Designing a minibinder for a Bacteroidota Aha1-like domain

The target is an Activator of Hsp90 ATPase homologue 1/2-like C-terminal domain-containing protein from Bacteroidota.

Target sequence: MEQLRFDQFTKKIYIKAPLQKLYWCWATKAGIETWFLRKAVYTASDGDTRKPDDFIQSGDTYTWEWHNWDGQEKGTILQANGKDFLDFSFANDVCKVSVKLEEKERATLLTLKQYDMPTDEETKMNIYNGCSCGWTFWLANLKAYLEHGIVLNETEFDLTDIPQAGHVYVNM

The binder is a 73-residue miniprotein with this starting sequence: SDDETEAKAEEVYEESKDQLQELLDDGGIDDDQNQVILFQDDEDGDEYVLVYERNPADPDKFTLVSIRLLRRR

Folding the sequences together gives this model.
């Protein structure tokens, strides 16, 4: 019997969209704001702010804000190959996430891996479990956006002030 | 090749204006939404992404700020 690892998890989803469109959705400010973030700001290593359609590069830093959540998350783009692979720090540098895109006959396979998570019980409950659920929703949202032109995340009601909303609402 | 690419992007841009106007007319753009993303194919099946931003001086208007070829088909 193989034991589960709590320092990493993997999520896979087929999305009926070209690989280059998926890369753009992940790798640009304009793109990631269509399905994932309320606001993304990327700063190049020379200090310049990336334009909305600029591809992110290794060494860029980011500031991210989500819908329905207070505050900002900051991190670093570790790898961005301009084509089919991204790697970035996540959860305020607690762990890392990679995204790999592979062209298939009728779709693109997206493989997301979150890794290097600490394995204490608090981190398992808050980060492993929380991000596993969160990524499951957000990847489905990306599929809905690219295949159907709709978003599933909550846009009609402001959940920011609801106590423990992130523990019970599925689309935030 | 640069002239041909510019001509194709111009056609895609012109078509995208109609799609943007339909979204505006149908209420598909929220009042607090300052950016519109359109994906458009040219006649050869090459896909473009267009980024429009709301004009702060005229909130009923959006201006194209980028157009990028995403793939060739």
């Amino acid at each position: 019997m193989e034991q589960l690892r709590f320092d990493q998890f993997t999520k896979k989803i087929y999305i009926k969209a070209p690989l280059q469109k998926l890369y753009w959705c992940w790798a640009t400010k304009a793109g990631i704001e269509t399905w994932f973030l309320r606001k993304a700001v990327y700063t190049a290593s020379d200090g310049d702010t990336r334009k909305p359609d600029d591809f992110i590069q290794s060494g860029d830093t980011y500031t991210w804000e989500w819908h329905n959540w207070d505050g900002q998350e900051k991190g670093t783009i570790l790898q961005a190959n301009g084509k089919d692979f991204l790697d970035f720090s996540f959860a305020n540098d607690v762990c890392k996430v990679s995204v790999k895109l592979e062209e298939k006959e009728r779709a693109t396979l997206l493989t997301l891996k979150q890794y290097d998570m600490p394995t204490d019980e608090e981190t398992k409950m808050n980060i492993y479990n929380g991000c596993s659920c969160g990524w499951t929703f957000w990847l489905a949202n990306l599929k809905a956006y690219l295949e159907h032109g709709i978003v599933l995340n909550e846009t009609e009601f402001d959940l920011t002030d609801i106590p423990q909303a992130g523990h019970v609402y599925v689309n935030m | 090749s640069d002239d041909e690419t510019e001509a194709k992007a111009e056609e895609v841009y012109e078509e995208s204006k109609d799609q943007l106007q339909e979204l505006l007319d149908d209420g598909g753009i929220d009042d607090d939404q300052n950016q519109v993303i359109l994906f458009q194919d040219d006649e050869d099946g090459d896909e473009y992404v267009l980024v429009y931003e709301r004009n702060p001086a005229d909130p009923d208007k959006f201006t194209l700020v980028s157009i990028r070829l995403l793939r060739r088909r």

The target site comprises the helical residues Gln20, Lys21, Trp24, Cys25, Ala30, Glu33, Thr34 and Tyr145, together with the loop residues Pro18, Pro52, Asp53 and Phe55. The binder meets it with three strands. All structures and outcomes here come from computation, and none has been measured in a laboratory.

Every mutation is in the binder. Each variant is built from and compared with the current lead, which at first is the starting design.

Q: How does p.Glu47Gln/p.Arg68Met, on strands 2 and 3, compare with the starting design?

A: It ranks worse. In the lead, binder Glu47 forms a salt bridge with target Lys21. Binder Arg68 forms another with target Asp53, hydrogen-bonds to that residue's backbone and rests against target Phe55. Glutamine and methionine are uncharged, so neither bridge can survive, and the variant has no reliable docked position. Lost charge pairing is a likely cause, though the two mutations cannot be separated here.

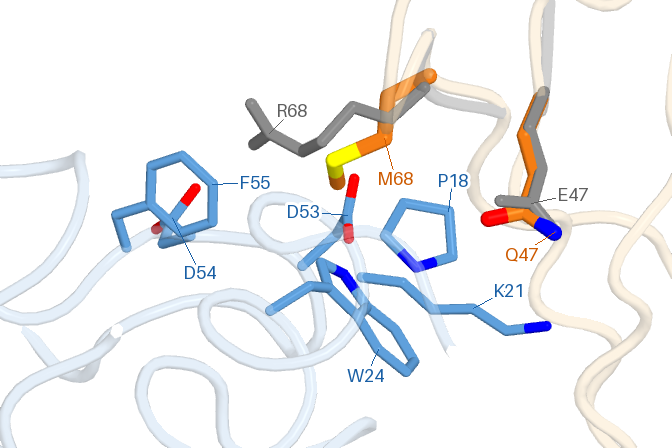
The p.Glu47Gln/p.Arg68Met variant is overlaid on the earlier pose near target Lys21, Asp53 and Phe55, with old side chains gray, new ones orange and target residues blue. Dashes in these pictures mark polar contacts in a single prediction; only those that persist from model to model count as bonds in the text.

Q: What is the effect of p.Val51Gln on strand 2?

A: The mutation is predicted to be deleterious. Binder Val51 sits against target Ala30, a small nonpolar partner, whereas with glutamine the binder cannot be placed with confidence. A longer, polar side chain probably fits this spot poorly, and it also gives up valine's strong preference for strands.

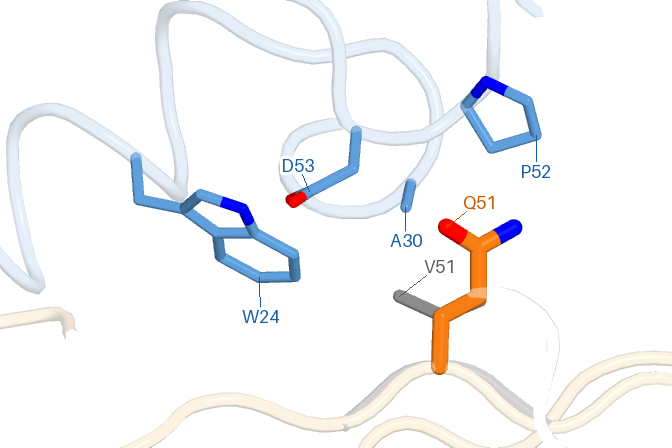
Here p.Val51Gln is superimposed on the earlier pose beside target Trp24 and Ala30.

Q: How does p.Leu70Glu/p.Arg73Glu, on strand 3 and at the C-terminus, fare?

A: It ranks below the lead. Binder Leu70 lies against target Lys21 and Trp24, while binder Arg73 only grazes target Pro18. The variant's binding mode is uncertain. Glutamate might seem a good partner for lysine, but here it would replace a hydrophobic contact with a charge beside the tryptophan ring. That is the likelier cost, although the terminal mutation may contribute.

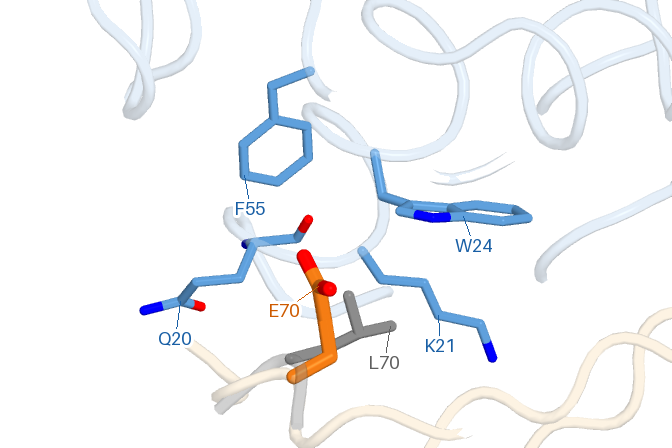
The p.Leu70Glu mutation is laid onto the earlier pose near target Lys21 and Trp24.

Q: What happens with p.Ser1Gly at the N-terminus?

A: This variant ranks worse. Binder Ser1 has no persistent contact with the target, yet the glycine version lacks a dependable pose. The contacts do not explain this. The starting prediction may be easily upset, which is a reason to read losses against it cautiously.

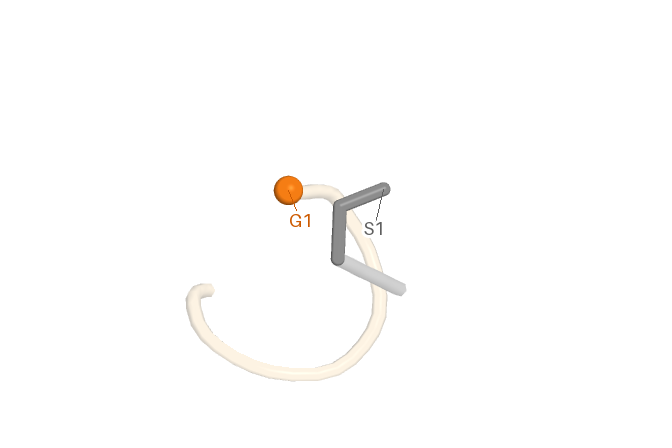
The p.Ser1Gly mutation is overlaid on the earlier pose, with no target residue near enough to draw.

Q: Where does p.Ile37Val/p.Ala57Asn, on strand 1 and in a loop, rank?

A: It ranks far better and becomes the current lead. Binder Val37 keeps the contacts that isoleucine made with target Trp24 and Thr34, while position 57 stays off the target before and after. Elsewhere, binder Gln35 gains a hydrogen bond to the backbone of target Ala30, and binder Val51 now reaches target Trp24.

Valine is one carbon smaller than isoleucine and may let the strands settle closer to the target. Asparagine could instead help by shaping its loop. Neither mutation is tested alone, so the credit belongs to the pair, and both are carried forward.

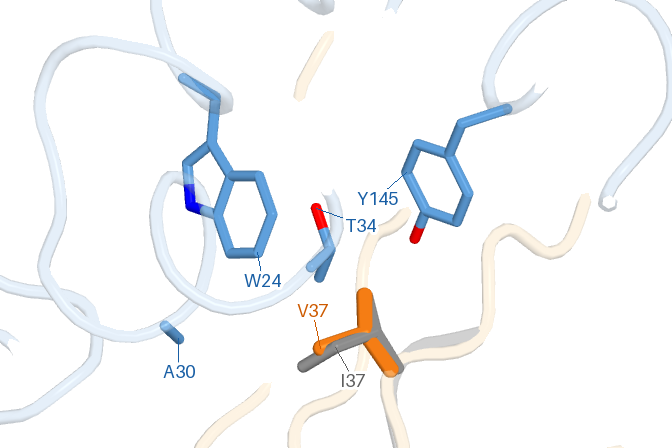
The p.Ile37Val mutation is shown with target Trp24, Ala30, Thr34 and Tyr145.

Q: What does p.Glu47Gln do by itself in this lead?

A: It is predicted to be strongly deleterious. Binder Glu47 both lies along target Lys21 and pairs with its positive charge. Glutamine has nearly the same size and shape, yet no convincing complex emerges. Because little changes except the charge, the salt bridge appears to be what matters at this position.

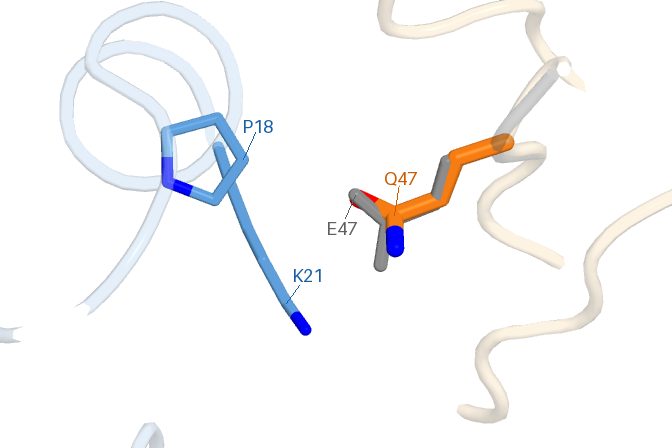
The p.Glu47Gln mutation is placed on the earlier pose near target Pro18 and Lys21.

Q: How does p.Leu70Ser on strand 3 compare?

A: It ranks far worse. Leucine covers part of target Trp24 and touches target Lys21, whose long carbon chain can serve as a hydrophobic surface. Serine is too short and polar to do the same, and the docking becomes uncertain. Together with the earlier glutamate variant, this suggests that binder position 70 needs nonpolar bulk.

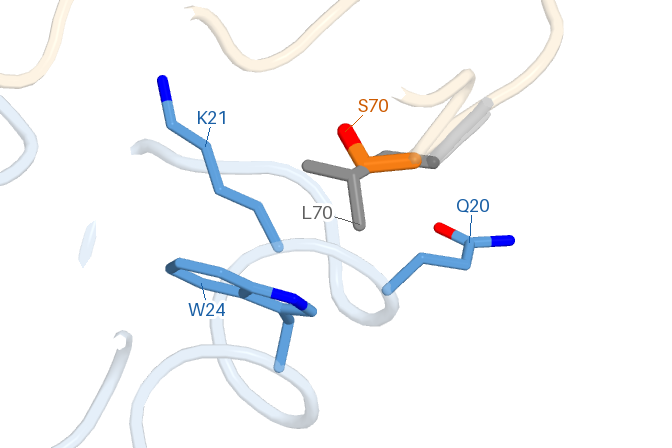
Here p.Leu70Ser is overlaid on the earlier pose beside target Gln20, Lys21 and Trp24.

Q: What follows from p.Val49Ala on strand 2?

A: The variant ranks far below the lead. Binder Val49 presses against target Trp24, whereas Ala49 makes no lasting contact with the target. Alanine is still nonpolar, so the loss probably reflects the two missing methyl groups, and perhaps a less stable strand.

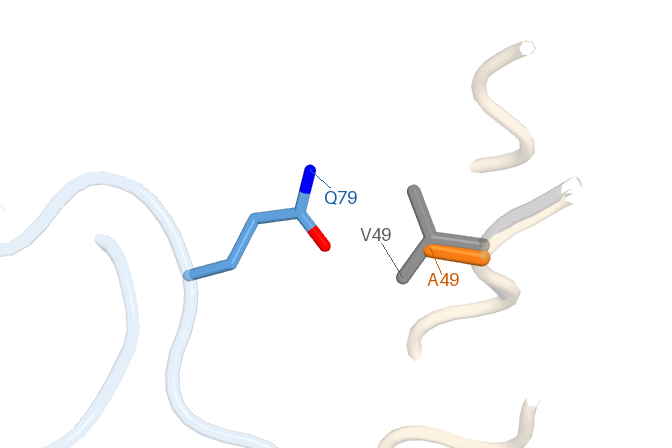
The p.Val49Ala mutation is shown with the old binder laid onto the new pose, near target Gln79.

Q: What is the outcome of p.Phe39Tyr/p.Glu53Tyr, on strands 1 and 2?

A: The pair is predicted to be strongly deleterious. Binder Phe39 nestles among target Lys21, Trp24 and Tyr145, while binder Glu53 just brushes target Pro52. The variant finds no well-defined position. Tyrosine keeps the ring at position 39 but adds a hydroxyl that may lack room or a hydrogen-bonding partner. The second tyrosine could also be responsible.

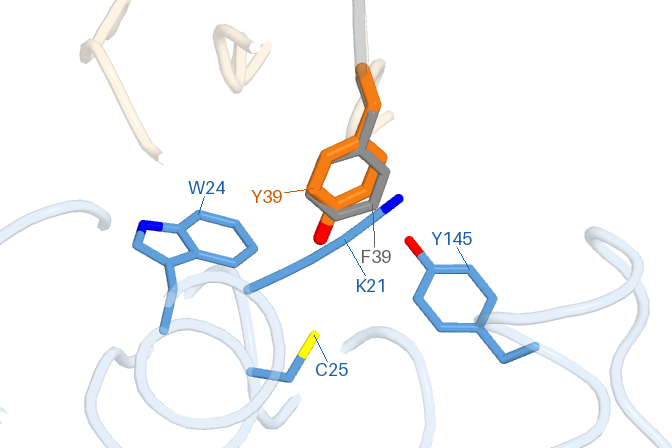
The p.Phe39Tyr mutation is superimposed on the earlier pose among target Lys21, Trp24, Cys25 and Tyr145.

Q: How does the binder respond to p.Arg68Val on strand 3?

A: It ranks far worse. Arginine's long side chain lies against target Asp53 and Phe55, and it engages Asp53 through both a salt bridge and a hydrogen bond to the backbone. Valine suits a strand but lacks the reach, charge and side-chain donors, and the pose is no longer trustworthy. Methionine, tried earlier in a pair, offered length without the polar tip, which is consistent with that tip being important.

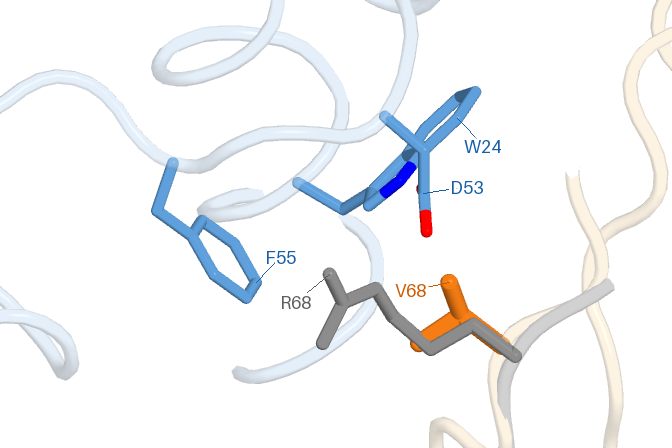
The p.Arg68Val mutation is laid onto the earlier pose near target Trp24, Asp53 and Phe55.

Q: What about p.Phe39Ser/p.Glu53Val, on strands 1 and 2?

A: A strongly deleterious effect is predicted. Serine removes the ring that binder Phe39 sets against target Lys21, Trp24 and Tyr145, and valine replaces a glutamate with only a marginal touch on target Pro52. No reliable complex is modelled. An unfilled hydrophobic space at position 39 is the more plausible cause, but the pair cannot establish it.

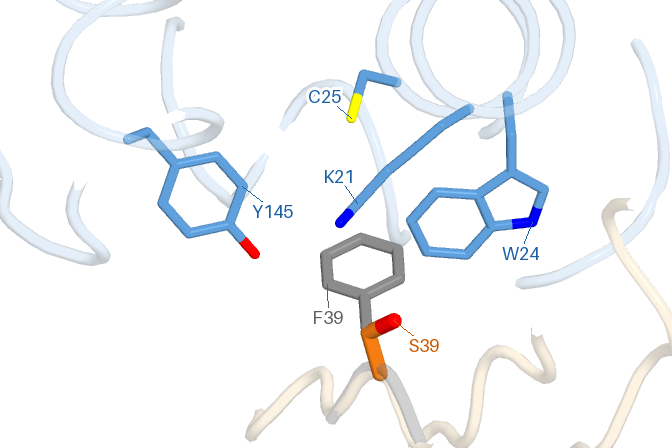
Here p.Phe39Ser is overlaid on the earlier pose with target Lys21, Trp24 and Tyr145.

Q: What does p.Arg72Gln, at the end of strand 3, do?

A: It is predicted to be beneficial, and the variant takes over as the current lead. Neither arginine nor glutamine at binder position 72 holds a steady contact with the target, so the contacts leave the gain unexplained. Removing one charge from the arginine-rich tail might have an indirect effect.

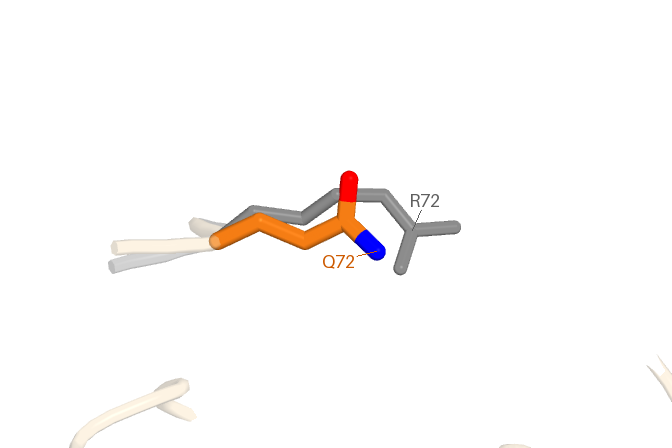
The p.Arg72Gln mutation is shown, with no target residue within drawing range.

Q: How does p.Phe39Ile/p.Glu53Phe, on strands 1 and 2, rank?

A: It ranks far worse. Isoleucine keeps binder position 39 hydrophobic but takes away the flat ring that meets target Lys21, Trp24 and Tyr145. Phenylalanine at binder position 53 adds a ring where glutamate scarcely reached target Pro52. The variant's placement is uncertain, and either mutation could be the cause.

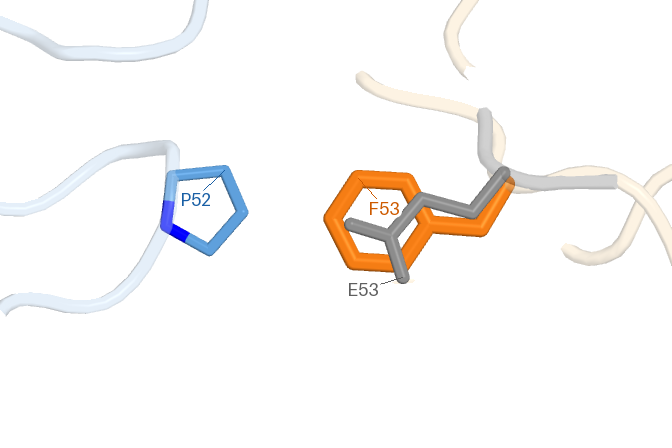
The p.Glu53Phe mutation is placed on the earlier pose beside target Pro52.

Q: What is the result of p.Glu11Arg/p.Arg71Gly, in helix 1 and on strand 3?

A: This variant ranks better, so both mutations enter the current lead. Binder position 11 has no regular target contact with either side chain. Binder Arg71 rests on target Pro18, and glycine gives up that contact, which therefore appears dispensable. The contacts do not account for the improvement, and it cannot be assigned to either mutation alone.

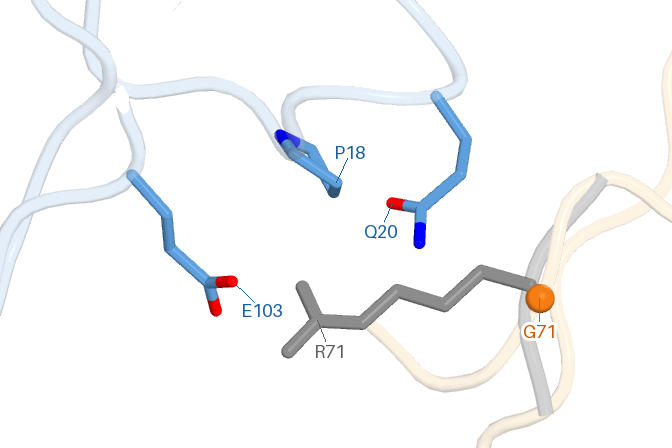
The p.Arg71Gly mutation is shown near target Pro18, Gln20 and Glu103.

Q: What does p.Phe39Ile do with binder Glu53 left unchanged?

A: On its own it is predicted to be strongly deleterious. The lead's phenylalanine contacts target Lys21, Trp24 and Tyr145, while the isoleucine variant has no dependable binding mode. Hydrophobicity alone seems insufficient here. A shorter, branched side chain probably cannot reproduce the fit of a flat ring among the target's aromatic residues.

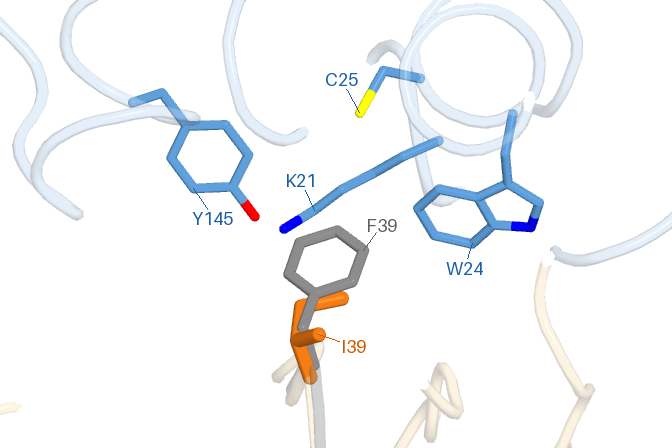
Here p.Phe39Ile is superimposed on the earlier pose among target Lys21, Trp24, Cys25 and Tyr145.

Q: How does p.Phe39Val/p.Leu70Phe, on strands 1 and 3, perform?

A: It falls far below the lead in rank. Binder Phe39 and Leu70 both touch target Lys21 and Trp24, so the pair in effect moves a ring from one part of this patch to another. The docking becomes unreliable. Given the isoleucine result, valine at position 39 may be enough to explain the loss. Phenylalanine at position 70 does not rescue it, but its own effect is unknown.

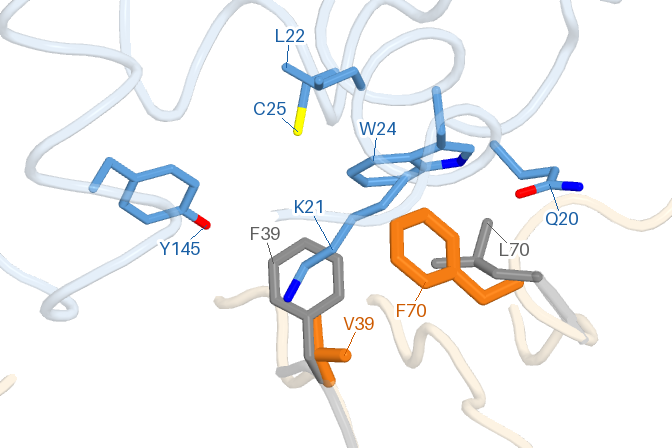
The p.Phe39Val/p.Leu70Phe variant is overlaid on the earlier pose near target Lys21, Trp24 and Tyr145.

Q: What comes of p.Val51Tyr/p.Ser66His, on strands 2 and 3?

A: The variant ranks far worse. Binder Val51 fits against target Trp24 and Ala30, and binder Ser66 against target Asp53. Both compact side chains give way to rings, and the complex cannot be modelled with confidence. Crowding is a reasonable inference and agrees with the earlier glutamine result at position 51, although neither mutation is isolated.

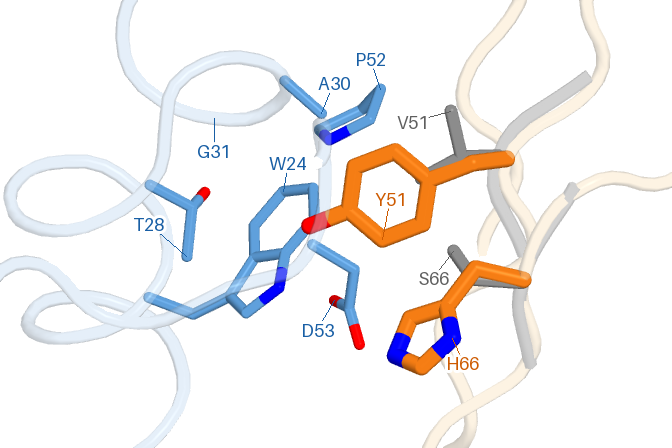
The p.Val51Tyr/p.Ser66His variant is laid onto the earlier pose near target Trp24, Ala30, Pro52 and Asp53.

The best design overall carries p.Glu11Arg/p.Ile37Val/p.Ala57Asn/p.Arg71Gly/p.Arg72Gln. It ranks far better than the starting design, and its interface is predicted with confidence.

Final sequence: SDDETEAKAERVYEESKDQLQELLDDGGIDDDQNQVVLFQDDEDGDEYVLVYERNPNDPDKFTLVSIRLLGQR

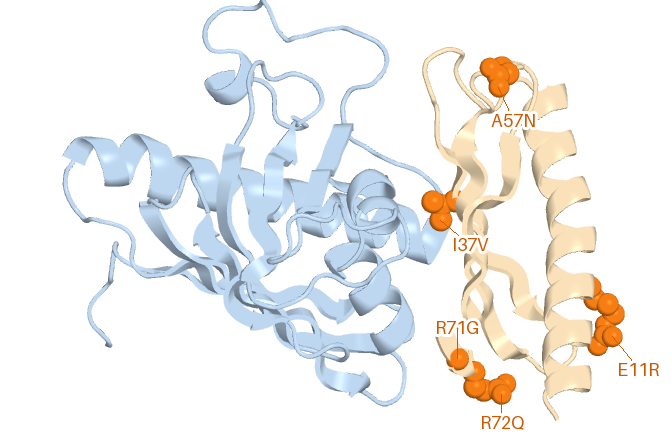
The whole final complex is shown with the target pale blue, the binder pale orange and the side chains that differ from the start as orange spheres.

For this target, the predictions favor a closely fitted hydrophobic surface around Trp24. The binder supplies it with a phenylalanine at position 39, which also meets target Lys21 and Tyr145, a leucine at 70, and compact valines at 37, 49 and 51. Polar partners frame this patch: a negative Glu47 for target Lys21, a long, positive Arg68 for target Asp53 and Phe55, and Gln35 for the backbone of target Ala30. Small binder Ser66 also sits against target Asp53.

The predictions argue against neutralizing either salt bridge, replacing the ring at binder position 39 with a branched side chain, shrinking 49, making 70 polar, or putting a larger, polar residue at 51. Changes at binder positions 53 and 66 appear only in unfavorable pairs, so their individual effects remain open. Among the changes tried, the predictions favor a small trim at 37, combined with a loop mutation, and changes at the edge of the interface or away from it that leave the hydrophobic patch and both salt bridges intact.